# Side-chain swaps in a minibinder against [ribosomal protein bS18]-alanine N-acetyltransferase

The surface covered by the binder consisted largely of β-strands and their neighbouring loops, with a helix at one edge. It mixed aliphatic and aromatic side chains with several acidic residues and a pair of arginines. This surface belonged to the [ribosomal protein bS18]-alanine N-acetyltransferase of Gammaproteobacteria, and the binder was a helical minibinder of 78 residues.

Target sequence: MAVRAAVPGDEVELAALDSLVNPSPWTAEQFVDACREQEDRYECALVMVCDEQPEGFVVYSRVLDEACIHNIAIRPAMQGAGLGQLLLTAALARLREAGAARCYLEVRESNMAAIGFYRRLGFESGGVRRNYYTTAAGREDAVLMSRQLIEQEC

Starting binder sequence: MLSEEERRRREEEDRRRQERYYREAKQYRDEVRSGRRRPLSPQKERQLNKIIELLQSDELQPRFLDVIRRAFRRIASQ

None of the binders was made or assayed; all structures and binding effects were computed. Each variant was built on the best design so far, the incumbent, and compared with it.

## F64L

Binder F64, in helix 3, lay against target D33, Y42, E43, S61 and H70. The binder bearing F64L far outperformed the starting design in predicted binding and became the incumbent. The leucine only grazed target Y42, S61 and H70. Elsewhere, binder I51 met target L64 and binder I68 met target V63, while binder I75 left target L64. Removing the bulky ring may have let the helices settle more favorably against these aliphatic residues.

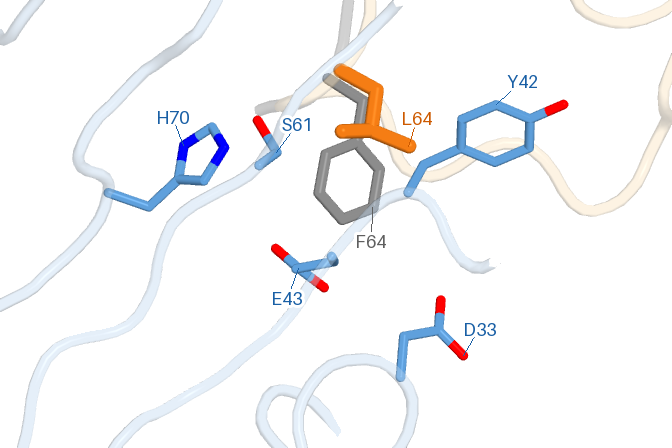
The F64L swap, with the old side chain in gray, the new one in orange, and target D33, Y42, E43, S61 and H70 in blue. In every panel, a dashed line is a polar contact in that particular model; only those that persist from model to model count as bonds in the text.

## I68A

Binder I68, in helix 3, rested on target V63. The I68A swap did essentially nothing to predicted binding, and the incumbent was retained. Alanine kept only a marginal contact with V63, but binder L54 now reached that residue, which may have compensated in this background.

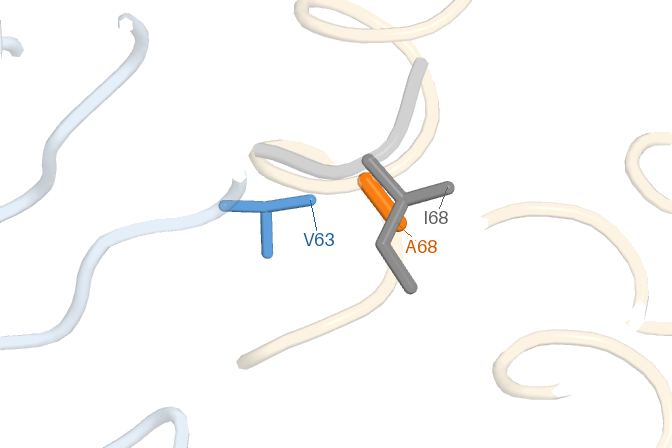
The I68A swap beside target V63.

## R10E

Binder R10, in helix 1, held its positive charge near that of target R139. Introducing R10E was predicted to leave binding intact, and the swap was not kept. The glutamate only brushed target T134 and R139. Reversing the charge might have replaced repulsion with attraction, but no salt bridge formed, perhaps because this loop contact was too loose.

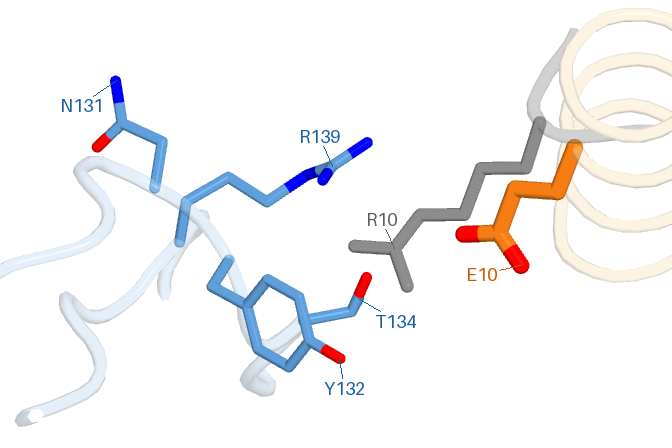
The R10E swap with target N131, Y132, T134 and R139.

## A71F

Binder A71, in helix 3, sat against target V63, L64 and E66. Against the incumbent, A71F was computed to bind far more weakly and was discarded. The variant could not be placed reliably on the target, so its contacts were unknown. A phenyl ring probably could not fit where a methyl group had allowed the helix a close approach.

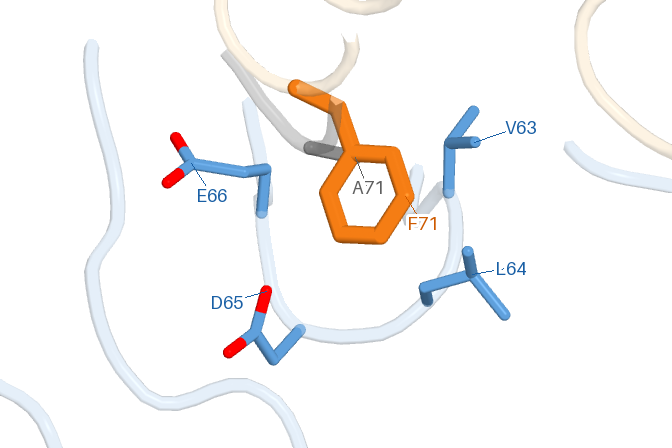
The A71F swap with target V63, L64, D65 and E66.

## Q47I

Binder Q47, in helix 2, leaned on target L64. The binder bearing Q47I fell far short of the incumbent in predicted binding and was dropped. Isoleucine still touched target L64, but binder I51 lost that residue and binder I68 lost target V63. Although a hydrophobic side chain would seem to suit a neighbouring leucine, this one apparently disturbed the surrounding packing.

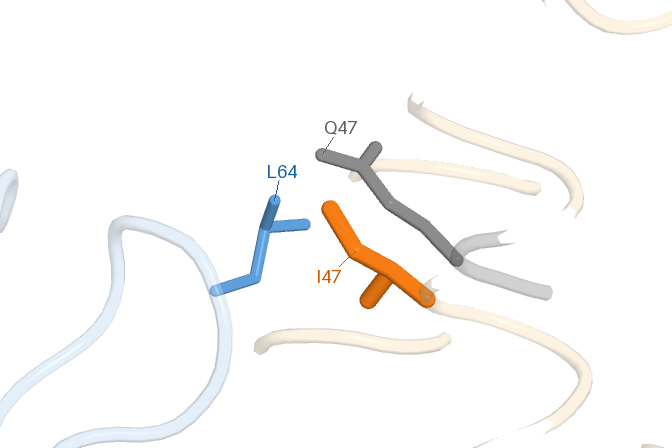
The Q47I swap beside target L64.

## R74Y

Binder R74, in helix 3, formed salt bridges with target D65 and E66 and also lay against the latter. The R74Y swap reduced predicted binding, and the incumbent stood. Tyrosine made only glancing contact with target D65, E66 and R102. The loss likely arose because a neutral ring could not replace a long, positively charged side chain at this acidic patch.

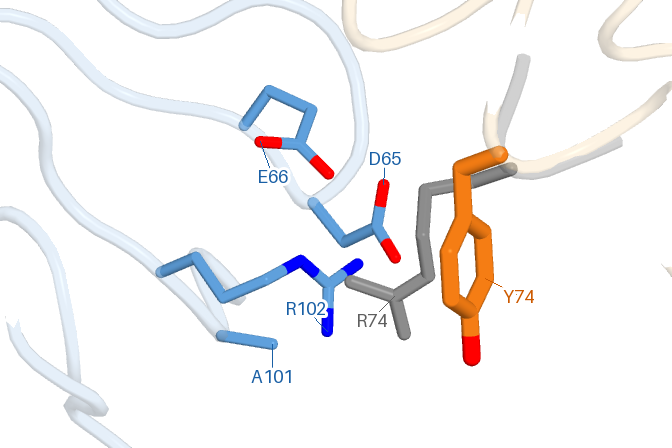
The R74Y swap with target D65, E66, A101 and R102.

## K50I

Binder K50, in helix 2, lay against target Y42 and hydrogen-bonded to it. Introducing K50I was predicted to raise binding, making F64L+K50I the incumbent. Isoleucine scarcely reached Y42. Binder R63 gained packing against target E43 and binder R10 was no longer near target R139, although binder R74 lost its salt bridge to target D65. The isoleucine's own contact did not explain the gain, which may have come from these wider adjustments.

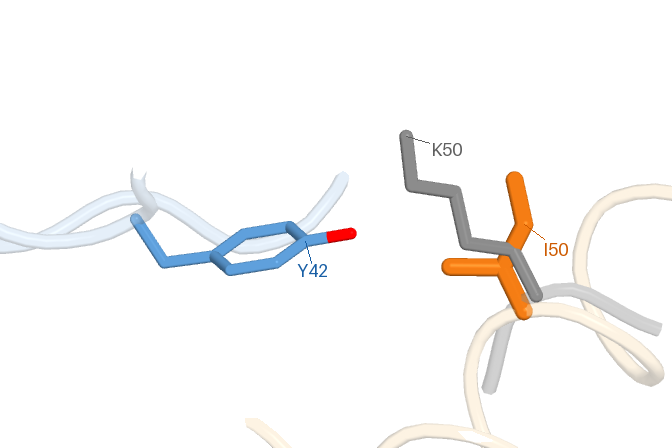
The K50I swap beside target Y42.

## I68A in the F64L+K50I background

Binder I68 still rested on target V63 when it was again shortened to alanine. Against this incumbent, I68A was far weaker in modelled binding and was rejected. Alanine hardly touched V63, and packing was lost between binder R63 and target E43 and between binder V67 and target A67. New salt bridges from binder E6, R70 and R74 did not make up the difference.

The same swap had been neutral before K50I. This time binder L54 did not move onto target V63, suggesting that the cost of trimming a side chain depended on whether a neighbour could cover for it.

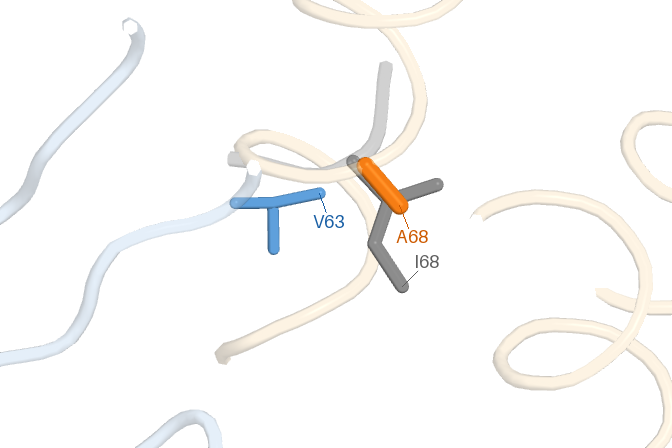
The I68A swap in the F64L+K50I background, beside target V63.

## Q47L

Binder Q47, still in contact with target L64, was next replaced by leucine. The binder bearing Q47L greatly underperformed the incumbent in the predictions and was set aside. No dependable bound arrangement emerged. Leucine lacks the β-branch of isoleucine, so the shared outcome pointed toward a need for polarity here more than a problem of branching.

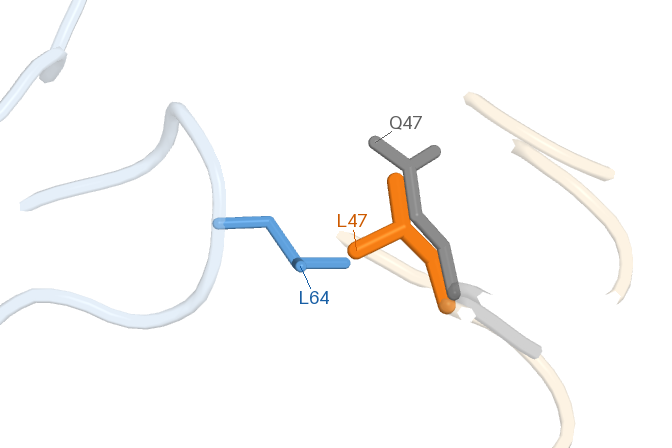
The Q47L variant laid onto the earlier design's pose, beside target L64.

## V67P

Binder V67, in helix 3, contacted target V63, E66 and A67. The effect of V67P was to reduce predicted binding, and it was not carried forward. Proline lay against target V63 and C68; binder L64 gained contact with target E43, while binder A71 lost target E66. Proline cannot donate a backbone hydrogen bond and probably distorted the helix where it crossed the target's strands.

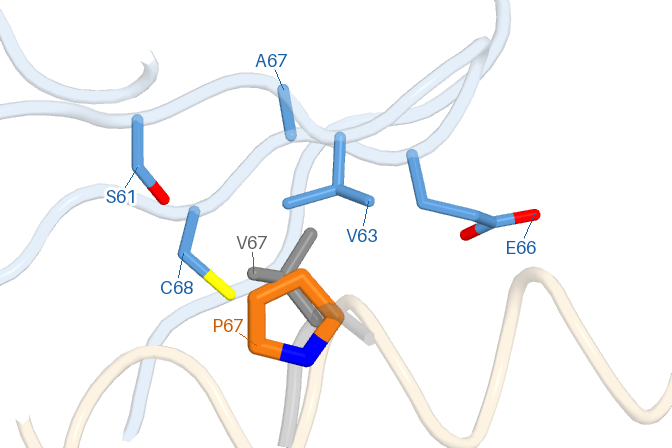
The V67P swap with target S61, V63, E66, A67 and C68.

## A71I

Binder A71 remained nestled against target V63, L64 and E66. Introducing A71I was predicted to lower binding sharply, so alanine stayed. Isoleucine touched the same residues, but binder I51, V67 and R70 lost their packing against target L64, A67 and E66, respectively. New polar contacts, from binder D66 to target Y132 and from binder R74 to target D65, did not compensate. As with phenylalanine, the extra bulk seemed to prevent close seating of helix 3.

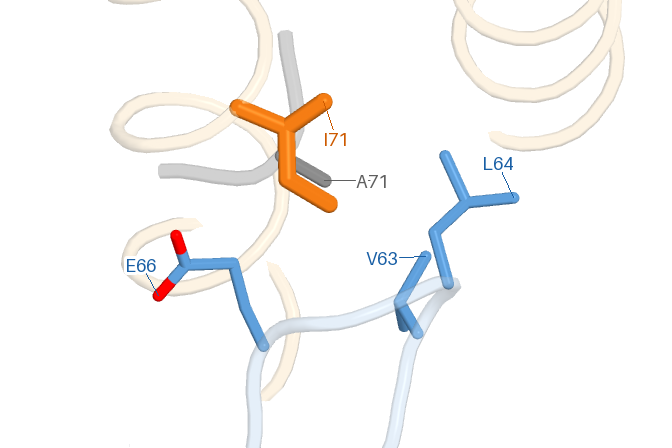
The A71I swap with target V63, L64 and E66.

## I51G

Binder I51, in helix 2, made a hydrophobic contact with target L64. Relative to the incumbent, I51G was computed to be far weaker and was discarded. Glycine had no persistent contact with the target, and binder V67 lost target A67, although binder R74 regained its salt bridge to target D65. Both the missing side chain and glycine's tendency to loosen helices could have contributed.

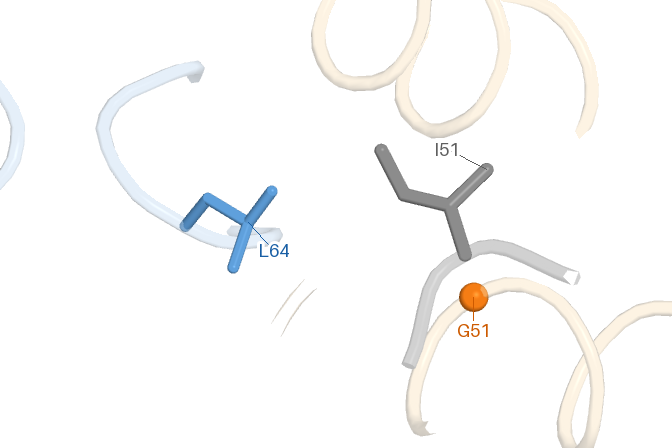
The I51G swap beside target L64.

## L64Y

Binder L64, introduced by the first swap, lightly touched target Y42, S61 and H70. The binder bearing L64Y trailed the incumbent by a wide margin in predicted binding and was dropped. Its position on the target could not be assigned with confidence. Together with the earlier advantage of leucine over phenylalanine, this suggested that the site accommodated aromatic rings poorly.

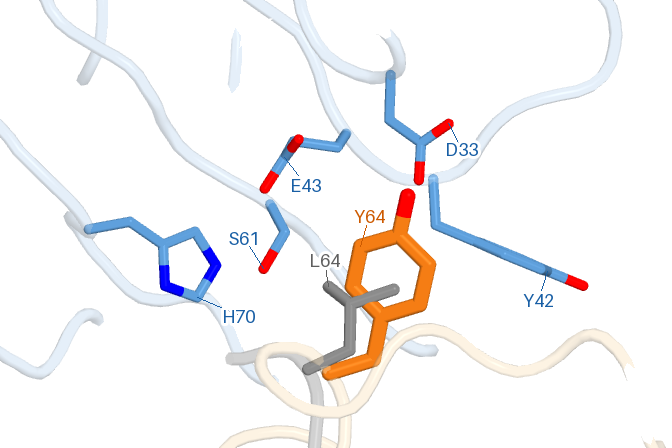
The binder's L64Y swap with target D33, Y42, E43, S61 and H70.

## Q61Y

Binder Q61, in the loop before helix 3, lay against target D33 and hydrogen-bonded to it. The Q61Y swap greatly reduced modelled binding, leaving the incumbent in place. Tyrosine contacted target Q30 and D33 without the hydrogen bond, and binder V67 lost target A67. Ring packing was apparently a poor substitute for an amide donating a hydrogen bond at this acidic residue.

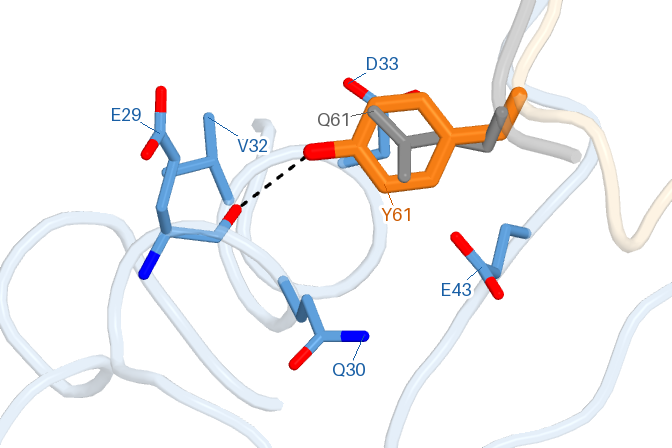
The Q61Y swap with target E29, Q30, V32, D33 and E43.

## Q47E+V67A

This variant changed both binder Q47, which touched target L64, and binder V67, which touched target V63, E66 and A67. Introducing Q47E+V67A was predicted to raise binding, and both swaps entered the incumbent.

Binder E47 kept the contact with target L64, and binder A67 kept those with target V63 and E66. Binder Q61 gained packing against target E43, as did binder L64 against target Y42, while binder A71 lost its packing and binder R74 its salt bridge with target E66. Glutamate preserved the shape and polar character of glutamine, and alanine is small and favors helices, so either could have helped. Neither swap was tried alone, and the gain could be assigned only to the pair.

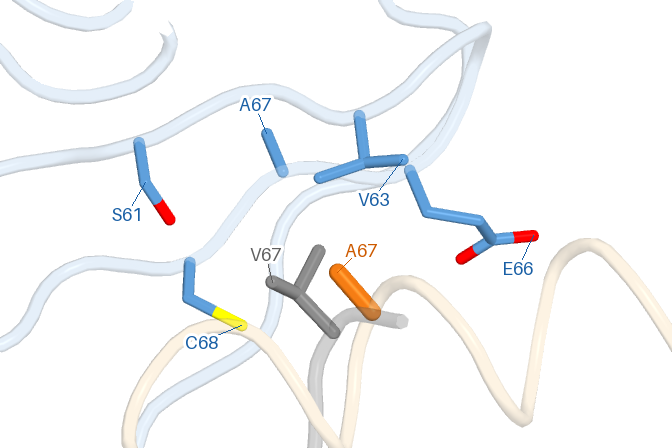
The binder's V67A swap with target S61, V63, E66, A67 and C68.

## E6W

Binder E6, in helix 1, formed a salt bridge with target R139. Against the incumbent, E6W was about equivalent in predicted binding and was not adopted. Tryptophan lay against target T134 and R139. Its packing may have offset the lost charge pair, or this position may simply have contributed little.

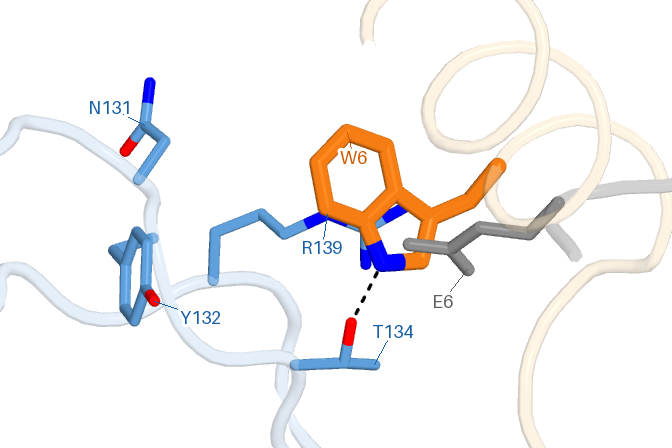
The E6W swap with target N131, Y132, T134 and R139.

## Q47E+K50I+F64L+V67A and the target's preferences

The best design overall carried Q47E+K50I+F64L+V67A. It was predicted to bind far better than the starting design, and its interface was modelled with confidence.

Final binder sequence: MLSEEERRRREEEDRRRQERYYREAKQYRDEVRSGRRRPLSPQKERELNIIIELLQSDELQPRLLDAIRRAFRRIASQ

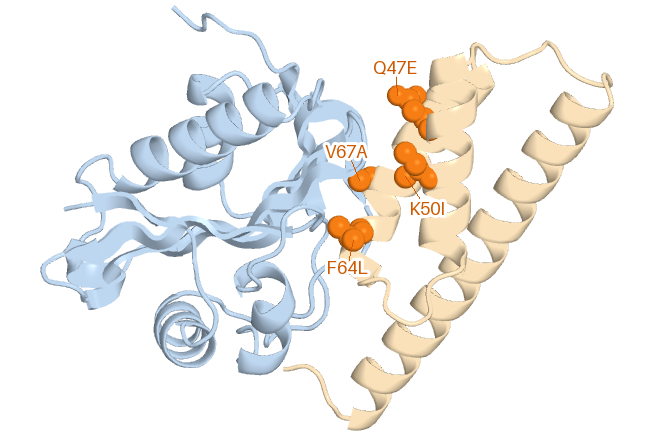
The whole final complex, with the target in pale blue, the binder in pale orange, and the side chains that differ from the start as orange spheres.

The predictions favored a binder that seated helices 2 and 3 closely over target V63, L64 and Y42. In the final model, binder I50 and I51 covered target L64, binder I68 covered target V63, and binder L54 and L64 met target Y42. Aliphatic side chains suited this core, alongside small residues where helix 3 came close: alanine at binder position 71 and, in combination with E47, at position 67. Binder position 47 fared best with glutamine or glutamate despite its hydrophobic neighbour.

Around the core, the predictions favored a hydrogen-bonding glutamine at binder position 61 for target D33 and a positively charged arginine at position 74 for the acidic patch at target D65. Binder R63 and D66 formed salt bridges with target E43 and R129, respectively, and binder R70 lay against target E66 and Y104, although these positions were never varied. The swaps at positions 6 and 10 in helix 1 made little difference.

The binder changes that the predictions disfavored were aromatic rings at positions 61, 64 and 74, added bulk at 71, aliphatic replacements at 47, proline at 67 and glycine at 51. They also favored keeping isoleucine at 68, where a trim to alanine was harmless in one background and very costly in another.